A binder at this site on a bacterial UBP-type domain-containing protein faced two kinds of chemistry side by side: strands carrying aromatic side chains, and loops crowded with acidic residues and a few basic ones. Every structure and outcome described here was predicted by computation, and none was measured.

Target sequence: MSDSHGTKDDNDGSGGFHAIDQSVPPSGTGCVECDRDGSWWVHLRRCAACGHIGCCDDSINRHATAHAEQTGHRIIQSFEPGEDWFWDYTEQRFVSGPRLAPPDSRPESQPVPGPAGRVPENWLEIVQSQDGPHT

Starting minibinder, 84 residues: GLSKREKLRRLREIRREFREELKKARTVEEKEEVMRKAMEELYSEVLDEEDRRRVEAAAKEKGPKYYDREEFEMFLLFVGQLLD

A model of the two together, with the target as the first chain:
């Protein structure tokens, strides 16, 4: 009982004033850039600092990662129903985070890959090619 | 059973095999089988009884969907962090 000070290095976002802002709602229910460009996503992530919704790294565009790189906002939360994990891009680890402003996720009725109408019939082959054996 | 270090090493191997086999999968069914095999290996080769209880309690409401490689890899990373 002494000290399970079990906090992991305690700099989990509290050192950066942009790391997490509980009051900011998500930007919408789809990837901002994909909606703008007419593209599609596999899964969605939410920037914990500004609420940007971007597509995951299995998506062809990887907008959530691009947003983190462009802004320095290093914490995301899953925007998928039933998931509440936070990921720290800088530490490359899951971290704890508070409840963020609703909604917690995209609607369950919204398909993934999505959005309806923009997903190619061969989306699985496309995703697999993107992970491609050659780089 | 395995030491913590050995569990984490086996988990990294499972992740690597998962990536390699997923590159070969051409259909949704084949992709699902790759994930099922990785899950089976995790539960049979890495997790002891207490580990299973911890993983299930932590992931019960928030477990990954079996739709794509990233979601399943995030689950495996989550398990690794939980064990570490």

The starting binder engaged the target mainly through its fourth helix. Binder residues R69, E70 and E71 faced the charged region, while M74, L77, F78 and Q81 lay across the strands bearing target W85, W87 and F94. Each mutant was made from, and compared with, the best design so far, called the working design.

## Mutant 1: position 74

Changing M to Q at position 74 weakened the modelled interaction. The methionine had rested against target W85, W87 and F94, and the mutant could not be placed reliably. Glutamine has a similar length, but its polar amide probably suited this aromatic surface poorly.

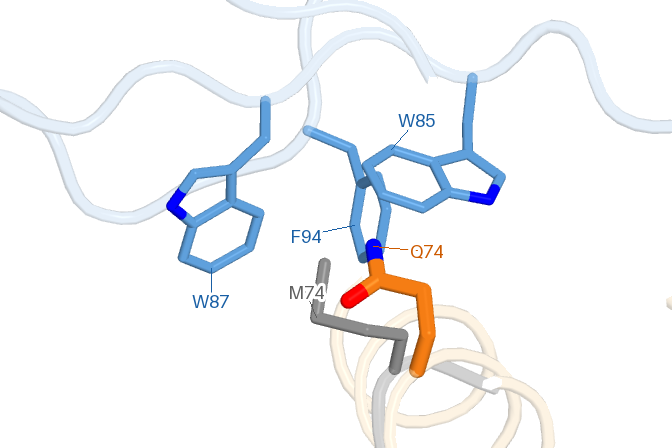
M to Q at position 74, overlaid on the earlier pose, with the old side chain gray, the new one orange and target W85, W87 and F94 blue. These views use one predicted model apiece and draw its polar contacts as dashes; the text follows the consensus of the predictions, so the two can differ.

## Mutant 2: position 28

With V to W at position 28, the modelled interaction became weaker. This valine in the second helix had touched target L124, and with tryptophan the binder's placement was uncertain. The large ring may have been hard to accommodate.

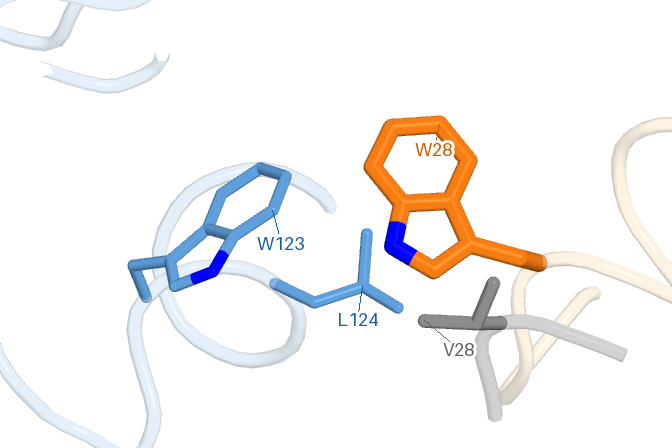
V to W at position 28, beside target W123 and L124.

## Mutant 3: position 69

The mutation R to A at position 69 gave a weaker modelled interaction. The arginine had formed salt bridges with target D58 and D131. Alanine can form neither, which may explain why no dependable binding arrangement emerged.

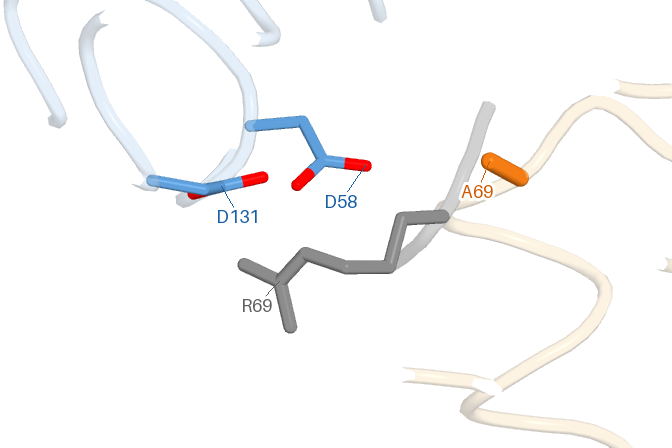
R to A at position 69, overlaid on the earlier pose, with target D58 and D131.

## Mutant 4: position 69

R to K at position 69 also weakened the modelled interaction. Lysine kept the positive charge, yet the complex was again uncertain. In this background, pairing with target D58 and D131 may have depended on arginine's reach and broad guanidinium group.

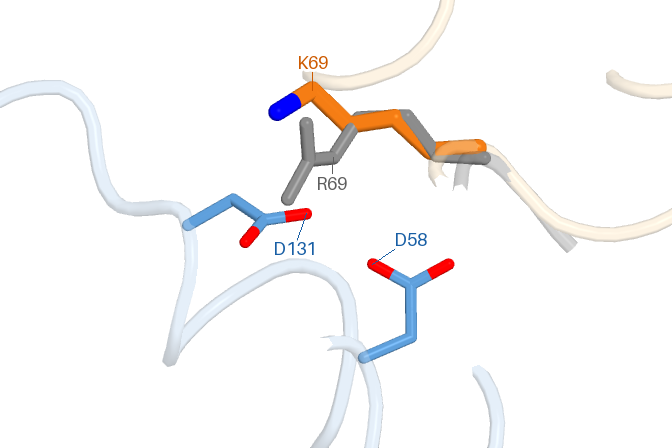
R to K at position 69, overlaid on the earlier pose, with target D58 and D131.

## Mutant 5: positions 71 and 81

Combining E to H at position 71 with Q to R at position 81 made the modelled interaction weaker. Binder E71 had hydrogen-bonded to target H43 and paired with R45, while binder Q81 had lain against target R93 and F94 and bonded to the F94 backbone. The mutant had no reliable placement. An arginine beside R93 could have been repelled, but neither mutation was tested alone.

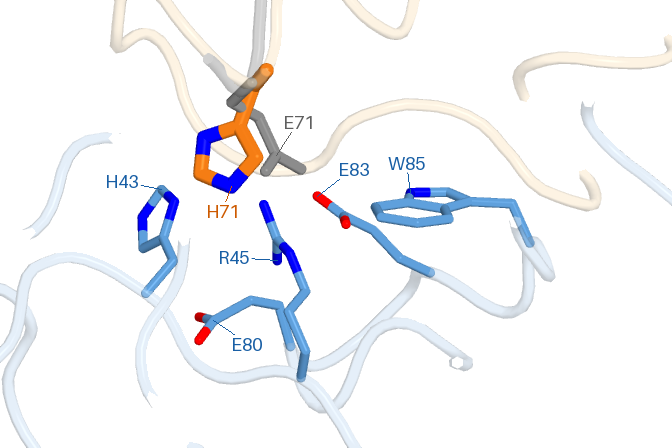
E to H at position 71, overlaid on the earlier pose, with target H43, R45 and E83.

## Mutant 6: positions 64 and 77

P to I at position 64, together with L to A at position 77, made the modelled interaction much stronger, and this mutant became the working design. The proline, in a binder loop, had only grazed target E83, whereas isoleucine settled against W85 and F94. Alanine retained the leucine's contact with target W87.

Elsewhere, binder K31 gained a hydrogen bond to the backbone of target Q128, and binder K65 a salt bridge to E83. Binder K62 and E70 lost their packing against D84 and D58, respectively, and binder E71 its salt bridge to R45. Fuller coverage of the aromatic surface was a plausible cause of the gain, although the two mutations were not separated.

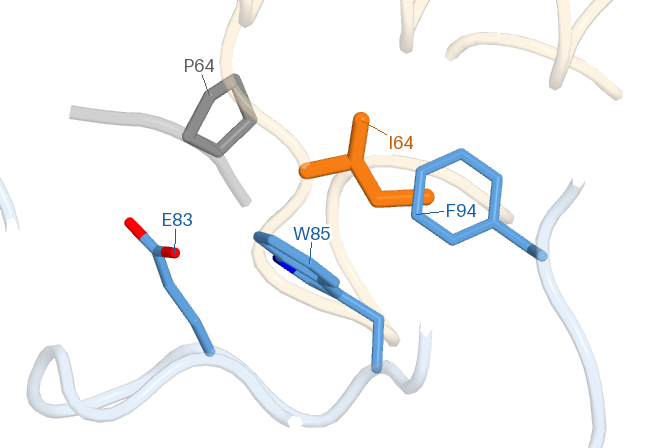
P to I at position 64, with target E83, W85 and F94.

## Mutant 7: position 71

After E to G at position 71, the modelled interaction grew stronger, and the mutation was carried forward. The glutamate had hydrogen-bonded to target H43 but sat near the like-charged E83. Glycine only brushed target D58. Binder K65 lost its salt bridge to E83, and binder R69 its backbone hydrogen bond to D58. Removing a negative charge from acidic surroundings may have outweighed these losses.

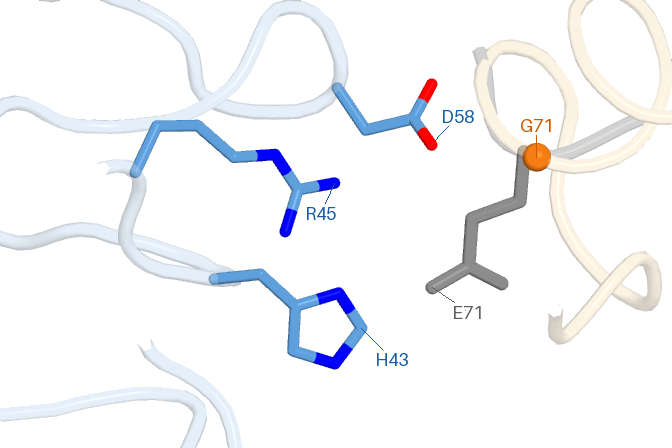
E to G at position 71, with target H43, R45 and D58.

## Mutant 8: position 64

I to V at position 64 left the modelled interaction much weaker. Valine, one carbon smaller, still met target F94 but no longer W85. This single mutation suggested that spanning both rings mattered.

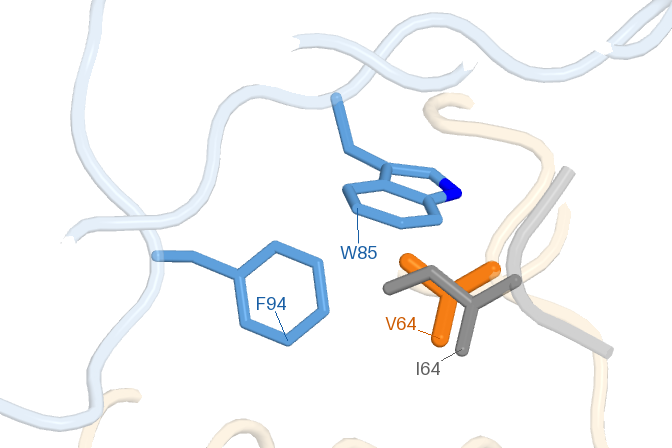
I to V at position 64, with target W85 and F94.

## Mutant 9: positions 67 and 69

With Y to D at position 67 and R to K at position 69, the modelled interaction was essentially unchanged, and the working design was retained. Loop position 67 lost a marginal contact with target H43. Lysine lost the arginine's salt bridge to target D58 and hydrogen bond to the D57 backbone, while remaining near the positive R62. The contacts did not explain why lysine was tolerated here but not earlier, and both the background and the accompanying mutation differed.

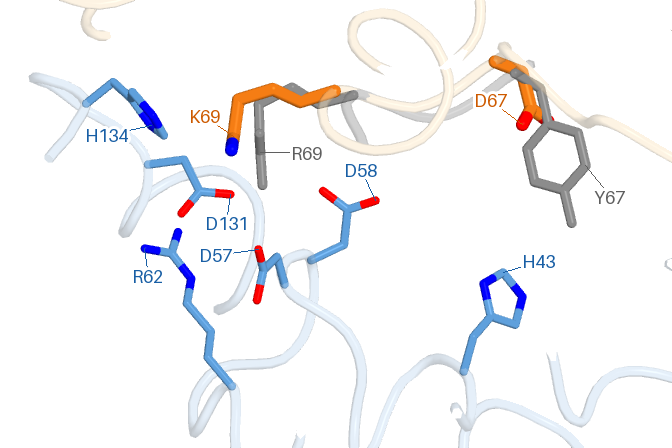
Y to D at position 67 and R to K at position 69, with target H43, D57, D58 and R62.

## Mutant 10: position 81

Changing Q to E at position 81 greatly weakened the modelled interaction. The glutamine had contacted target R93 and F94 and hydrogen-bonded to the F94 backbone, and the mutant could not be positioned with confidence. Glutamate has nearly the same shape, but its charged side chain cannot donate a hydrogen bond. The neutral amide therefore seemed more valuable than any attraction to R93.

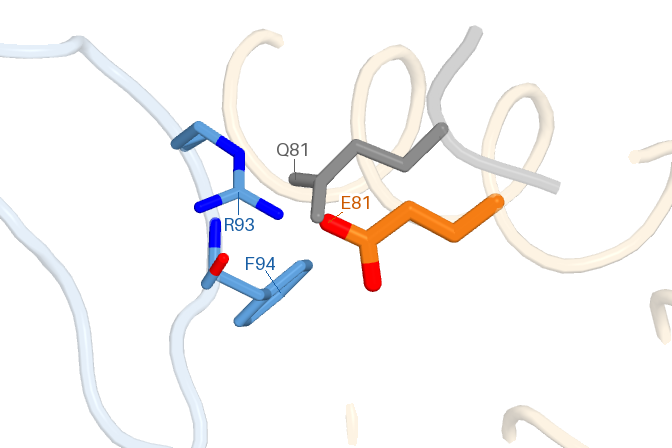
Q to E at position 81, with target R93 and F94.

## Mutant 11: positions 28 and 70

V to Y at position 28 and E to D at position 70 together produced a much weaker modelled interaction. Tyrosine touched target Q128, as valine did in the working design. Aspartate lost the glutamate's salt bridge to target R45 and its hydrogen bonds with D57 and D58, yet stayed near both acids. Binder R69 also lost its bonds to that pair, while binder Y67 gained contact with H43. The shorter acid probably kept the repulsion without reaching its partners, though the tyrosine may have contributed.

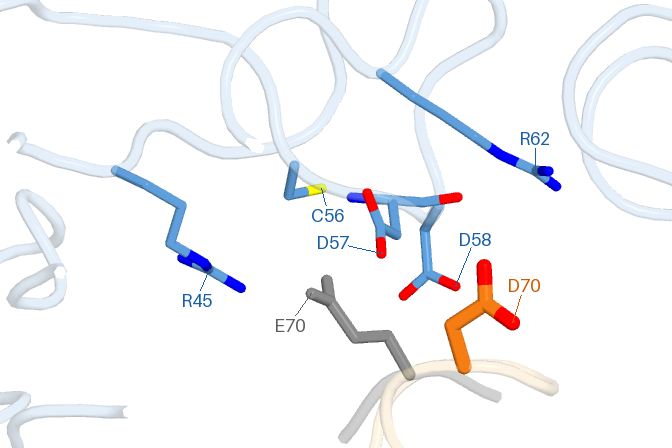
E to D at position 70, with target R45, D57 and D58.

## Mutant 12: position 78

F to I at position 78 made the modelled interaction far weaker. Both side chains contacted target F94, but binder R69 lost its bonds to D57 and D58, and binder K62 traded its backbone bond with D84 for contacts with W85 and F94. A flat ring against F94 may have seated the helix in a way that a branched side chain could not.

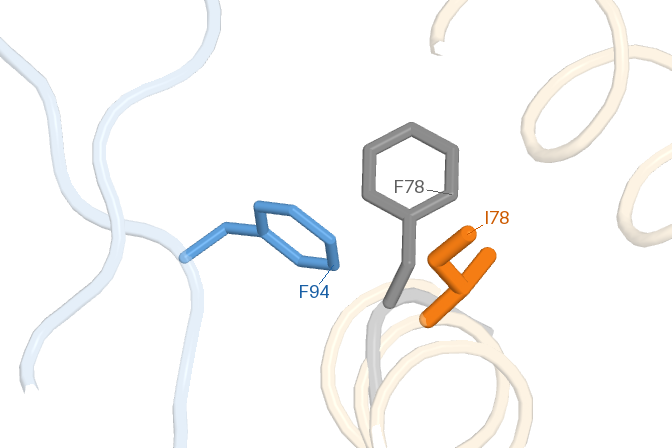
F to I at position 78, with target F94.

## Mutant 13: position 68

The mutation D to Y at position 68 sharply weakened the modelled interaction. This loop aspartate had lain against target D58 despite their like charges. Tyrosine reached more widely, to target V42, D58, W123, L124 and V127. However, neighbouring binder R69 exchanged its salt bridge to D58 and its bond to D57 for a backbone hydrogen bond to D58. The added bulk may have disturbed the local polar network.

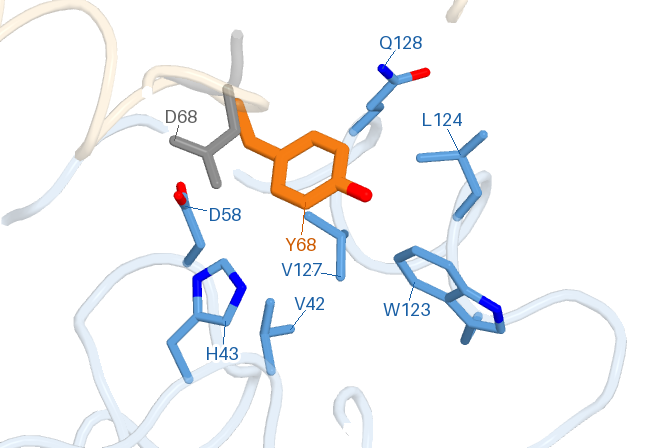
D to Y at position 68, with target V42, D58, W123, L124 and V127.

## Mutant 14: position 64

With I to L at position 64, the modelled interaction became weaker. Like valine, leucine kept contact with target F94 and lost W85. Since leucine and isoleucine are isomers, side-chain shape appeared to matter as well as size.

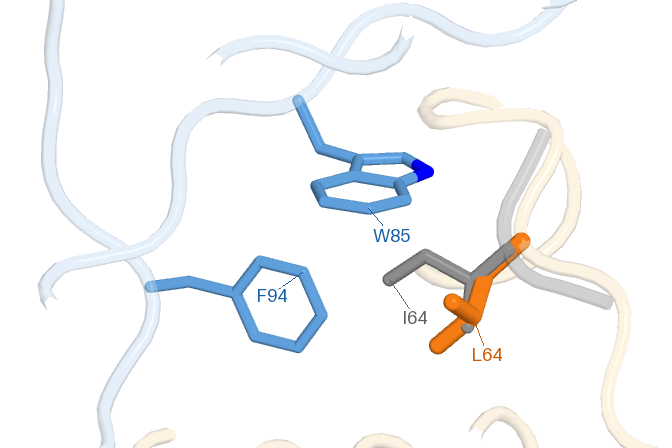
I to L at position 64, with target W85 and F94.

## Mutant 15: positions 62 and 77

Pairing K to H at position 62 with A to Y at position 77 gave a much weaker modelled interaction. Histidine, in the third helix, kept the backbone bond with target D84 and added another hydrogen bond to it. Tyrosine touched target Q92 as well as W87, and binder E70 gained packing against D58. These added contacts did not explain the result.

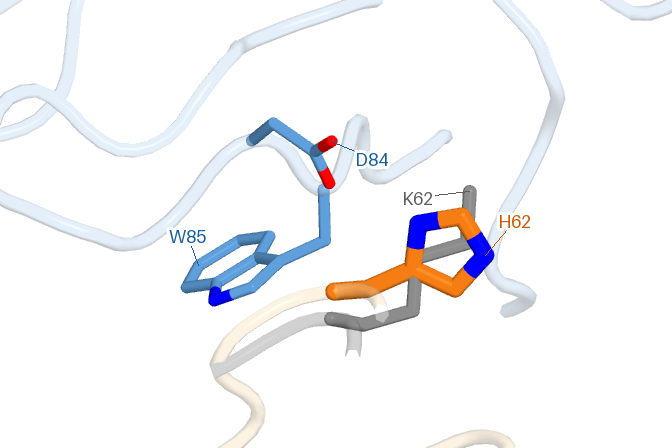
K to H at position 62, with target D84 and W85.

## Mutant 16: positions 23 and 78

After K to M at position 23 and F to V at position 78, the modelled interaction was far weaker. Position 23, in the first helix, had no lasting target contact in either form. Valine still met target F94, but the binder shifted: its I64 lost W85, its R69 lost the salt bridge to D58, and its K62 moved from D84 to W85 and F94. The resemblance to the isoleucine mutant at position 78 pointed to the missing ring as the likelier cause.

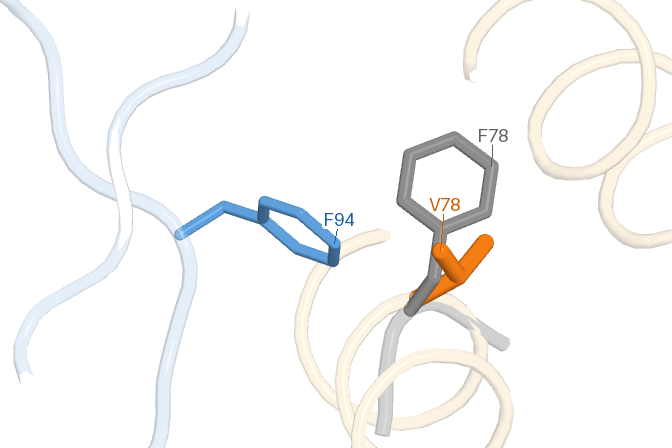
F to V at position 78, with target F94.

## Mutant 17: positions 63 and 70

G to L at position 63, combined with E to D at position 70, greatly weakened the modelled interaction. The glycine had lightly touched target G82, E83 and W85, and the mutant yielded no trustworthy complex. Leucine may have crowded or strained the binder loop, and aspartate may again have fallen short of target R45.

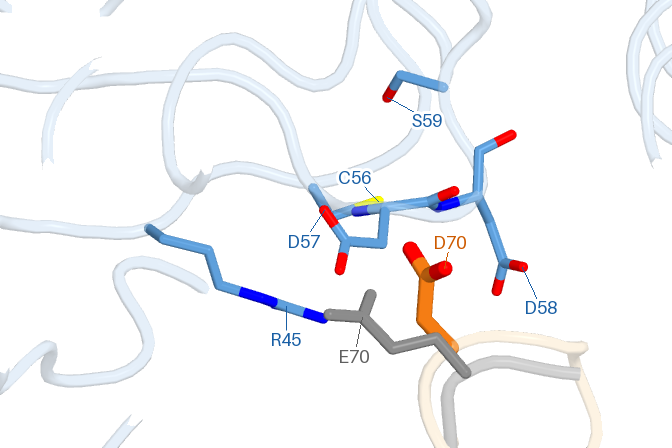
E to D at position 70, overlaid on the earlier pose, with target R45, D57 and D58.

## Mutant 18: positions 62 and 77

K to Y at position 62 and A to G at position 77 left the modelled interaction much weaker. The lysine had shared a backbone hydrogen bond with target D84, and the alanine had touched W87. The mutant's placement was uncertain. Glycine removed a methyl group and could have loosened the helix, but its effect could not be separated from the tyrosine's.

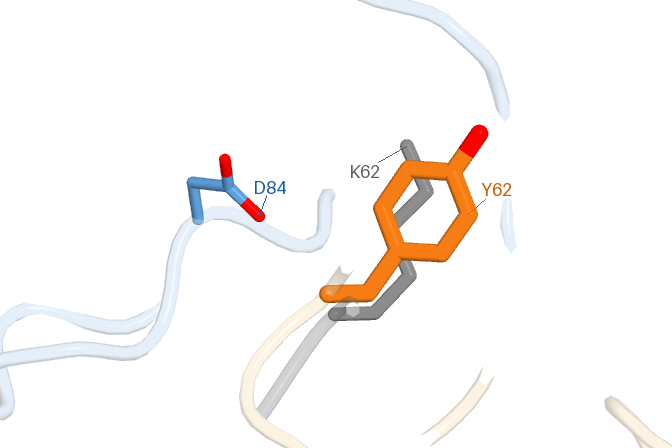
K to Y at position 62, with target D84.

## The final design

The best design was mutant 7, whose modelled interaction was much stronger than that of the start and whose interface was predicted with confidence. It carried P to I at position 64, E to G at position 71 and L to A at position 77.

Final sequence: GLSKREKLRRLREIRREFREELKKARTVEEKEEVMRKAMEELYSEVLDEEDRRRVEAAAKEKGIKYYDREGFEMFLAFVGQLLD

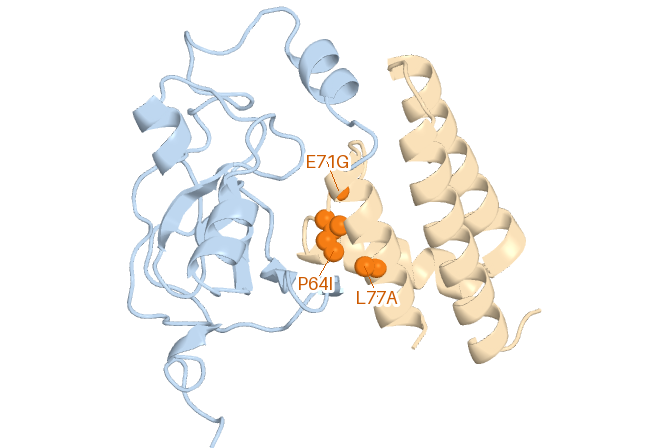
The final complex, with the target pale blue, the binder pale orange and the side chains that differ from the start as orange spheres.

## What the predictions favored

On the aromatic surface, the predictions favored particular nonpolar shapes on the binder: I64 spanning target W85 and F94, M74 against W85, W87 and F94, and the ring of F78 against F94. Beside them, they favored the neutral amide of binder Q81, bonded to the target backbone. Alanine sufficed at position 77, although that position was never varied alone.

At the acidic loops, they favored glycine over glutamate at binder position 71 and, on the evidence of double mutants, a glutamate at 70 long enough to reach target R45. Arginine was the safer choice at 69, although lysine was tolerated in one setting.

The predictions argued against glutamine at binder position 74, an acid at 81, valine or leucine at 64, branched aliphatic side chains at 78, and large rings at 28 or 68. Extra contacts alone did not ensure a stronger modelled interaction.